This site on the SPW repeat protein from Ruegeria posed a mixed chemical problem: its helices and loops presented backbone groups in need of hydrogen-bond partners right beside hydrophobic and charged side chains. An antibody Fv had to get close enough to satisfy the backbone while leaving room for everything else. All structures and outcomes here were computed, and none was measured.

Target: MRKPIPPRKWLLAAMGIWLVLSPFLLFREETLLQGMAESEALVFMAAGFGALVMAGAGDRSHLLARVAPVSALGASLIAAPATLSFTGHIVATANAWLSGSALIALAVWEVKASRRLRAIS

Starting Fv: VH: QVQLVQSGAEVKKPGASVKVSCKASGYDFFLYAIHWVRQAPGQGLEWMGYIGTFFGITSYHQNFKDRVTMTRDTSISTAYMELSRLRSDDTAVYYCARDHGHGGGGGAFAIWGQGTTVTVSS VL: DIVMSQSPSSLSASVGDRVTITCKSSQSLYDSGYGKNLLAWYQQKPGKSPKLLIYWASTLESGVPDRFSGSGSGTDFTLTISSLQPEDFATYYCQQSKTLPTFGQGTKLEIK

A model of the two together, with the target as the first chain:
């Protein structure tokens, strides 16, 4: 019988899918067709692909190896509006901050779940 | 510094084609689309279309759709606009332009090439 | 296409004058994704490329003197030059990017 996939991996995969699709769901079609939001779209698609790769990776015993990449991706998304100068694109900035914060929250949940398992063992 | 440098002036006969180049420097070329805008002598500005530099996706204004081809070469950070079946009313200055780099800009063109004069005369 | 109408087509003024140029669009330029009206103003001198002055209807581009200001919303927009300088004599264009970009026909500002 296969081990059940942890809820955190399912959520990470769902976040990855959201990020890849988000430019096409959040941006007005004319914005995309006029070339106005290319850097935002590229950032979200790259981050989404990265999250999907992390979700598909094998289990790791080290907490740091499970947490650090997800935290780094989340921090990168939070920084992206300022770094790539799209803070004036409100819907893109909100997506970057909310998705980045959600990724950091997933990393925190992984730490807390790991500590609870160690405490009851 | 961010700049767009265009190819030199061209003189063409009706029915010919012209290909204008636009070389970008000072920024990551694949992050921003290149737009093409023309200006006939004594006239206003007319948007022709754009090319997305990462995937090469294009969108052309209906007036040019069947005569214009926009391409890019990411290895040399250069965009191209080719206009075929030239007419005397295609005599204009052709500009490349990039979207604003601060705050997302919303389709305001902050960076312009110096312009390329294309003269079509019989 | 969204039609952009500028007024006046030409204007004569003296150094030190306050100048107002208006731009009217055939549709609202407000975009909720930006929370802004997608309207830009450009200055163009003979033989030169256009220079961005104002974007989002009222935001001053970096390096542009603060005597330039933009106002308006929806369909009616105004560029104001509070005290003309000799270098301000040029042609001014408005441009929308809510849809396929279109430009106003231009306003030529000349020395009186």
């Amino acid at each position: 019988m296969r081990k059940p996939i942890p809820p955190r991996k399912w959520l990470l995969a769902a976040m990855g899918i959201w990020l890849v699709l988000s430019p096409f769901l959040l941006f007005r079609e004319e914005t995309l067709l006029q070339g106005m939001a290319e850097s935002e779209a590229l950032v979200f698609m790259a981050a989404g692909f990265g999250a999907l790769v992390m979700a598909g990776a094998g289990d790791r015993s080290h907490l740091l190896a499970r947490v650090a990449p997800v935290s780094a991706l989340g921090a990168s998304l939070i920084a992206a509006p300022a770094t790539l100068s799209f803070t004036g694109h409100i819907v893109a900035t909100a997506n970057a901050w909310l998705s980045g914060s959600a990724l950091i929250a997933l990393a925190v949940w992984e730490v807390k779940a790991s500590r609870r398992l160690r405490a009851i063992s | 510094q961010v700049q767009l440098v265009q190819s030199g002036a061209e003189v063409k006969k009706p029915g010919a084609s012209v290909k204008v180049s636009c070389k970008a420097s000072g920024y990551d070329f694949f992050l921003y689309a290149i737009h093409w805008v023309r200006q006939a002598p004594g006239q206003g500005l007319e948007w022709m279309g754009y090319i997305g530099t990462f995937f090469g996706i294009t969108s052309y204004h209906q007036n040019f759709k069947d005569r214009v081809t926009m391409t890019r070469d990411t290895s040399i950070s250069t965009a191209y606009m080719e206009l075929s079946r030239l007419r005397s009313d295609d005599t204009a200055v052709y500009y490349c332009a990039r979207d604003h780099g601060h705050g997302g800009g919303g389709g305001a063109f902050a960076i312009w090439g110096q312009g390329t004069t294309v003269t079509v005369s019989s | 296409d969204i039609v952009m109408s500028q007024s006046p087509s030409s204007l004569s003024a003296s150094v030190g004058d306050r100048v107002t140029i208006t731009c009217k669009s055939s549709q609202s330029l407000y975009d909720s994704g930006y929370g802004k009206n997608l309207l830009a103003w450009y200055q163009q001198k003979p033989g030169k490329s256009p220079k961005l002055l104002i974007y989002w209807a009222s935001t001053l581009e970096s390096g542009v003197p603060d005597r330039f200001s933009g106002s308006g919303s929806g369909t009616d927009f105004t560029l104001t030059i509070s005290s003309l300088q000799p270098e301000d004599f040029a042609t001014y264009y408005c441009q929308q990017s809510k849809t396929l970009p279109t430009f106003g026909q231009g306003t030529k500002l000349e020395i009186k």

Numbering is sequential along each chain. Antibody residues are marked heavy-chain or light-chain, and each step was compared with the parent sequence, meaning the best design up to that point.

## Step 1: CDR-H2 and CDR-L3

Heavy-chain Y50Q + light-chain K98R + light-chain T99G was predicted to leave the Fv better able to bind. Heavy-chain Tyr50 had hydrogen-bonded to the backbone of target Leu32 and Leu33. The smaller glutamine kept only the Leu33 bond, and heavy-chain Ser59 gained one to the same residue.

Both light-chain positions kept their backbone hydrogen bonds, to target Arg28 and Gln34 respectively, although the new arginine put like charges close together. No single replacement could be credited, and all three were carried forward.

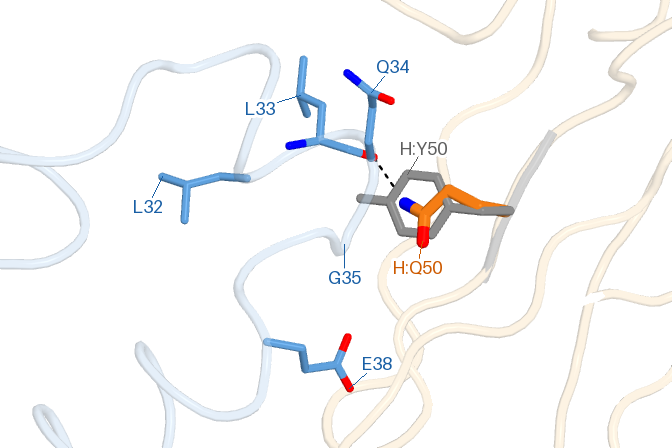
Heavy-chain Y50Q, with the old side chain gray, the new one orange, and target Leu32, Leu33, Gln34, Gly35 and Glu38 blue. In every panel, a dashed line is a polar contact in that particular model; some don't hold up in repeat predictions, and the text doesn't count them.

## Step 2: Two heavy-chain glycines

Grafting heavy-chain G52Y + G103S onto the parent sequence improved its modelled grip. Heavy-chain Gly52 had hardly reached target Glu38. Tyrosine lay against target Leu32, Gly35 and Glu38 and hydrogen-bonded to the backbone of Leu32 and Met36, plausibly filling empty space with a ring that also offered a polar tip.

Heavy-chain Ser103 kept glycine's backbone bonds to target Ser85 and Gly88. Both replacements were retained, though this step could not separate their contributions.

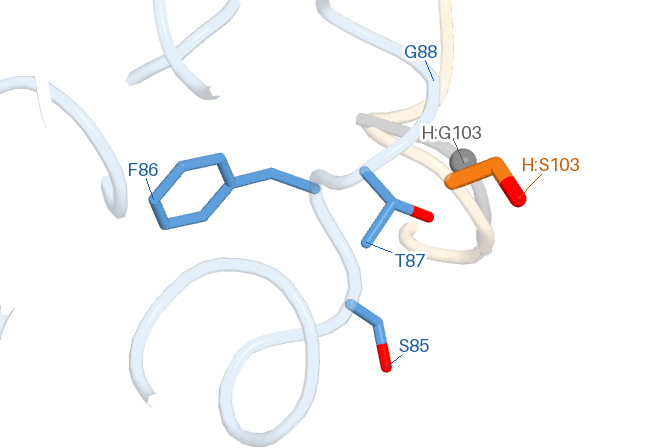
Heavy-chain G103S beside target Ser85, Phe86, Thr87 and Gly88.

## Step 3: Two prolines

Under heavy-chain A33P + light-chain L100P, predicted binding was far worse. Heavy-chain Ala33 had made a backbone hydrogen bond to target Glu38, which disappeared with proline, a residue lacking an amide hydrogen. Light-chain Leu100 had rested against target Leu33 and Gln34, whereas proline only grazed Gln34. Either loss could have mattered, and the pair was dropped.

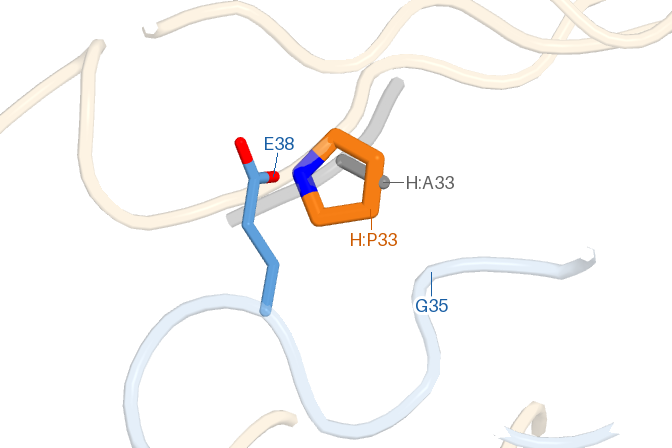
Heavy-chain A33P with target Gly35 and Glu38.

## Step 4: Tryptophan in CDR-H3

In the heavy-chain G106W variant, the computed interaction was greatly weakened. Tryptophan pressed against target Met36, which glycine had only brushed, but the binding pose shifted. Despite some new contacts, heavy-chain Leu31 lost its hold on target Ser39, and heavy-chain Ala33 left target Gly35. The ring was probably too large for the original arrangement, and glycine stayed.

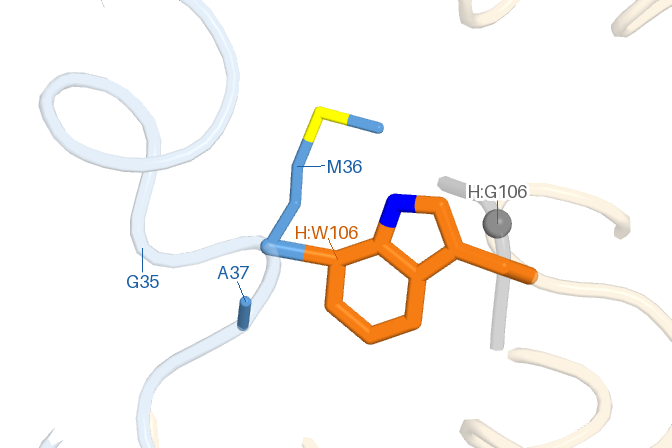
Heavy-chain G106W near target Gly35, Met36 and Ala37.

## Step 5: Position 33 in both chains

With heavy-chain A33P + light-chain G33S, the interface was expected to become much weaker. Proline again removed the backbone bond to target Glu38. The serine kept glycine's backbone bonds to target Ile90 and Val91 and added contact with Val91, while heavy-chain Gly104 lost its bond to target Ser85. The damage could not be apportioned here, and neither replacement was kept.

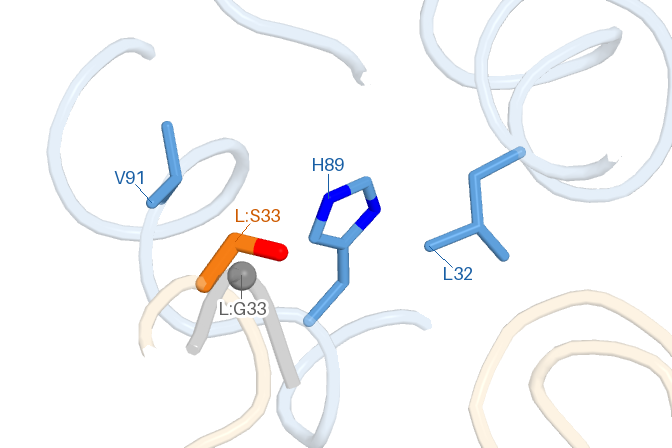
Light-chain G33S with target Leu32, His89 and Val91.

## Step 6: CDR-H3, CDR-L1 and CDR-L3

Heavy-chain G104S + light-chain Y34I + light-chain G99T was predicted to leave the Fv far less able to bind. In the parent sequence, heavy-chain Gly104 had bonded to the backbone of target Ser85, and light-chain Gly99 had skimmed target Glu30 and Gln34. Light-chain Tyr34 had contacted target Met36 and His89, giving His89 a hydrogen bond that an isoleucine side chain cannot make. The variant could not be placed reliably on the target, so the cause remained uncertain, and it was discarded.

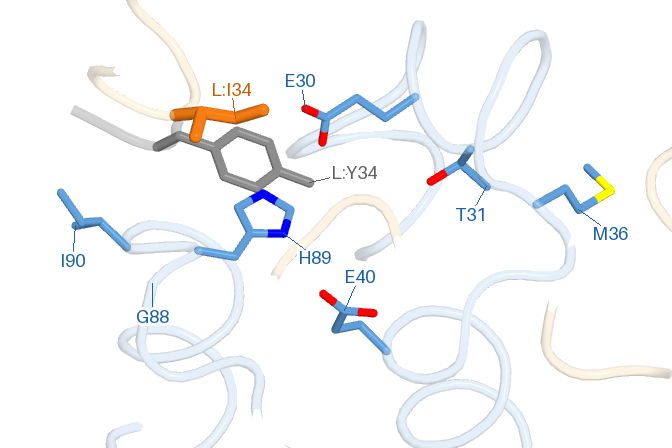
Light-chain Y34I among target residues including Met36, Gly88, His89 and Ile90.

## Step 7: Serine in CDR-L1

Putting light-chain G33S alone into the parent sequence sharply loosened its predicted grip. The backbone bonds to target Ile90 and Val91 again survived, with added contact to Val91. However, light-chain Asp31 lost its salt bridge to target Arg28 and approached the like-charged target Glu30, and heavy-chain Gln50 lost its bond to target Leu33.

Glycine, which was retained, may have allowed a loop geometry that a side chain disturbed. This also meant that step 5 was no independent evidence against the proline.

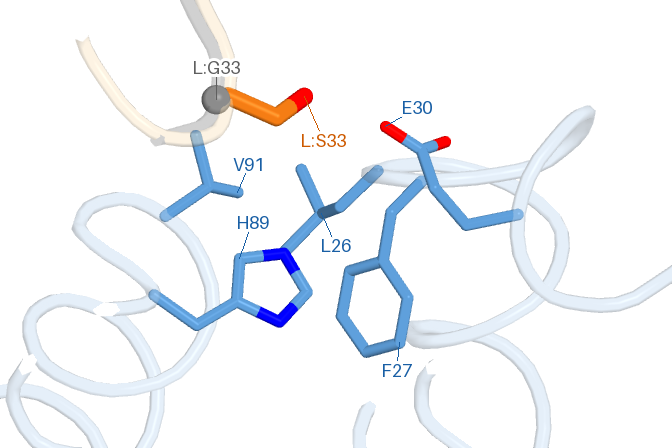
Light-chain G33S with target Leu26, Phe27, Glu30, His89 and Val91.

## Step 8: CDR-H1 and CDR-L3

Under heavy-chain L31Q + light-chain L100D + light-chain P101A, computed binding was much worse. Heavy-chain Leu31 had sat against target Ser39 and light-chain Leu100 against target Leu33 and Gln34, while light-chain Pro101 had made only marginal contact. Making both leucines polar may have cost useful packing, but no trustworthy pose emerged to confirm it. The parent sequence stood.

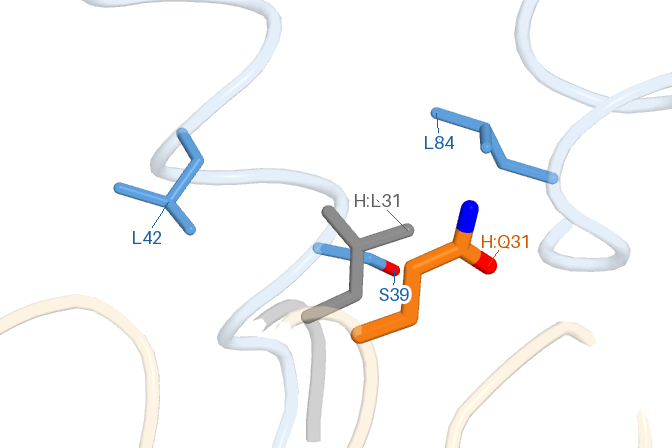
Heavy-chain L31Q, laid onto the earlier design's pose, with target Ser39, Leu42 and Leu84.

## Step 9: Acid to amide

In the heavy-chain D99N variant, the modelled interaction was strengthened. Aspartate had made no consistent target contact, whereas asparagine settled against target Met36. A neutral amide of similar size probably suited the hydrophobic methionine better than a charge did.

Heavy-chain His35 also gained a bond to the backbone of target Gln34, although heavy-chain Tyr52 lost its bond to target Met36. The replacement entered the parent sequence.

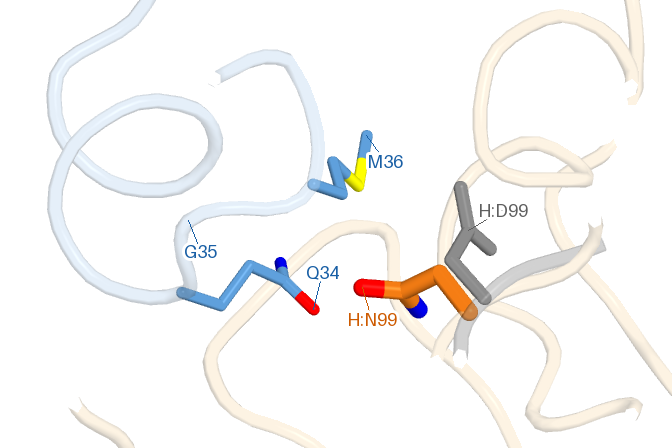
Heavy-chain D99N beside target Gln34, Gly35 and Met36.

## Step 10: Revisiting heavy-chain 103

With heavy-chain S103G, the interface was expected to become weaker. By now the serine contacted target Phe86 and Gly88 and hydrogen-bonded to the backbone of Gly88 and His89. Glycine kept only the backbone bond to target Ser85. This isolated reversal suggested that the small hydroxyl side chain helped anchor CDR-H3, and serine stayed.

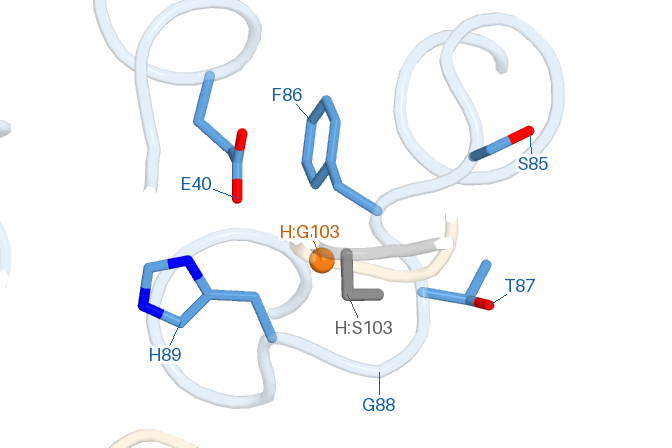
Heavy-chain S103G with target Glu40 and Ser85 through His89.

## Step 11: Two branched side chains

Heavy-chain Y52I + light-chain S32T was predicted to leave the Fv much less able to bind. Isoleucine still touched target Glu38 but lost tyrosine's contacts with target Leu32 and Gly35, including the hydrogen bond. Threonine lost serine's faint contact with target Ile90. The missing tyrosine seemed the likelier cause, though this was not isolated, and both replacements were dropped.

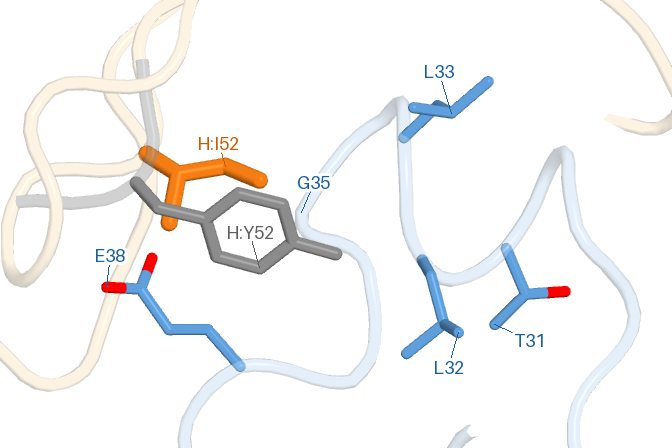
Heavy-chain Y52I with target Thr31, Leu32, Leu33, Gly35 and Glu38.

## Step 12: Three light-chain positions

Adding light-chain L38Q + R98S + L100Y greatly loosened the modelled grip. Glutamine, like the leucine before it, scarcely met the target. Serine relieved the charge proximity to target Arg28 but gave up packing against it. Tyrosine traded leucine's contact with target Leu33 for a backbone bond to target Gln34. Lost packing may have outweighed the gains, and nothing was carried forward.

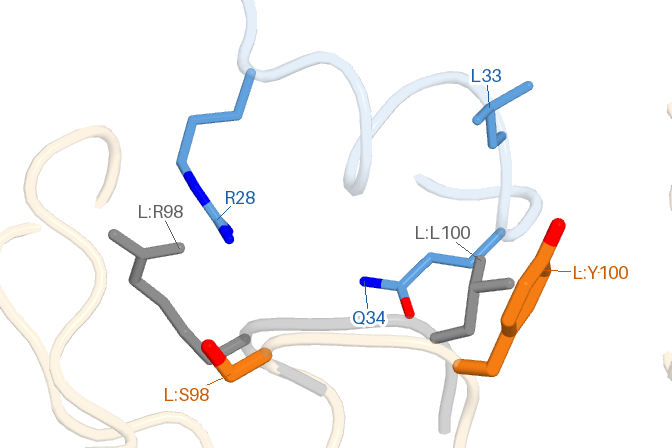
Light-chain R98S + L100Y beside target Arg28, Leu33 and Gln34.

## Step 13: Leucine to isoleucine

Under light-chain L38I, predicted binding was far worse. Leucine had only brushed target Arg28 and Met36, and isoleucine made no stable contact, which hardly explained so large an effect. Heavy-chain Asn99 also left target Met36, and light-chain Gly99 lost its bond to target Gln34, so an indirect effect on loop positioning was possible. Leucine was kept.

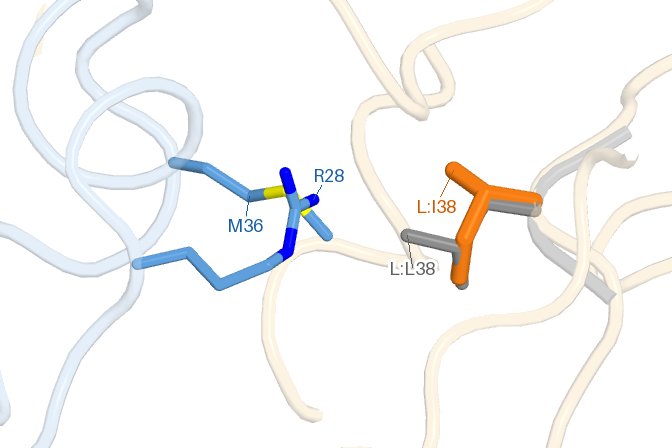
Light-chain L38I with target Arg28 and Met36.

## Step 14: Three larger residues

In the heavy-chain L31W + heavy-chain G107L + light-chain L100Y variant, the computed interaction was severely weakened. The original leucines had contacted target Ser39 and Leu33, and heavy-chain Gly107 had lain just within reach of target Gln34 and Met36. Crowding was plausible but unconfirmed, since no dependable pose was found. The variant was set aside.

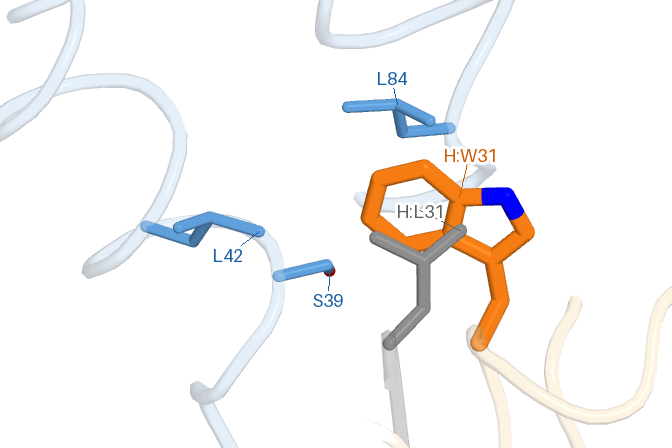
Heavy-chain L31W near target Ser39, Leu42 and Leu84.

## Step 15: Redistributing aromatic rings

With heavy-chain L31F + heavy-chain Y52G + light-chain G33Y, the interface was expected to become far weaker. Phenylalanine reached target Leu42 but lost the backbone bond to target Ser39. Glycine surrendered nearly all the contacts of heavy-chain Tyr52. Light-chain Tyr33 gained packing against target Leu26, Phe27, Arg28 and Val91 but lost the backbone bond to Val91. The added packing apparently did not compensate, and the parent sequence was unchanged.

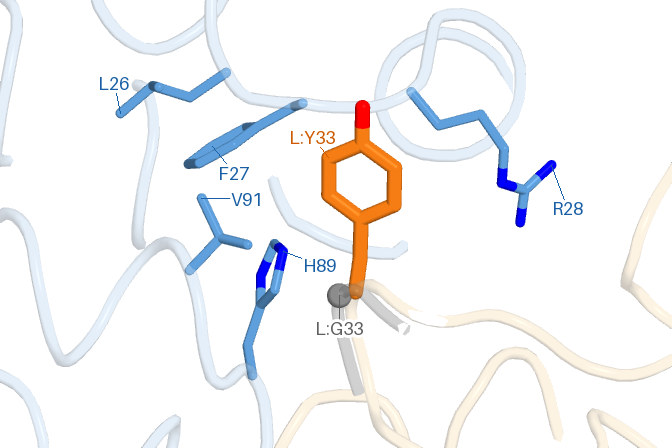
Light-chain G33Y with target Leu26, Phe27, Arg28, His89 and Val91.

## What the predictions favored

The best design came from step 9 and was predicted to bind far better than the start. It carried heavy-chain Y50Q + G52Y + D99N + G103S and light-chain K98R + T99G.

Final Fv: VH: QVQLVQSGAEVKKPGASVKVSCKASGYDFFLYAIHWVRQAPGQGLEWMGQIYTFFGITSYHQNFKDRVTMTRDTSISTAYMELSRLRSDDTAVYYCARNHGHSGGGGAFAIWGQGTTVTVSS VL: DIVMSQSPSSLSASVGDRVTITCKSSQSLYDSGYGKNLLAWYQQKPGKSPKLLIYWASTLESGVPDRFSGSGSGTDFTLTISSLQPEDFATYYCQQSRGLPTFGQGTKLEIK

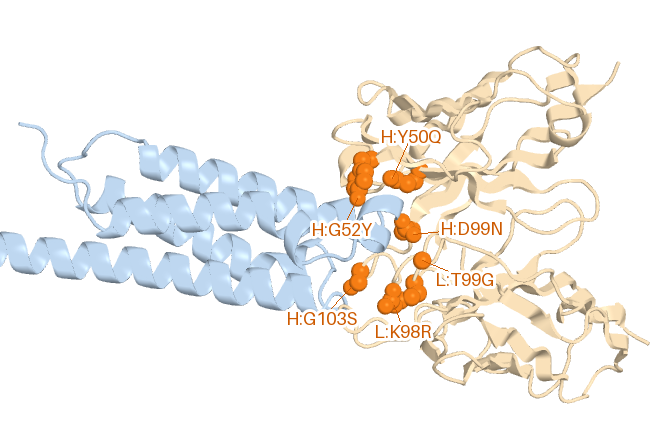
The final complex, with the target pale blue, the Fv pale orange and the side chains that differ from the start as orange spheres.

Along target Leu32 to Glu38, the predictions favored side chains that could both pack and hydrogen-bond, such as heavy-chain Gln50 and Tyr52, with hydrophobic light-chain Leu100 against target Leu33. The cleanest evidence supported neutral heavy-chain Asn99 beside target Met36 and small, polar heavy-chain Ser103 against the target's Ser85 to His89 loop.

Around these, the favored model kept heavy-chain Leu31 on target Ser39, heavy-chain Phe54 and Phe55 on target Leu42, light-chain Tyr34 on target His89, and acidic light-chain Asp31 paired with target Arg28.

The predictions disfavored tryptophan at heavy-chain Gly106, even a serine at light-chain Gly33, and isoleucine at light-chain Leu38. Proline at heavy-chain Ala33 and replacements of heavy-chain Leu31, heavy-chain Tyr52 or light-chain Leu100 also looked risky, though these were tested only in combinations.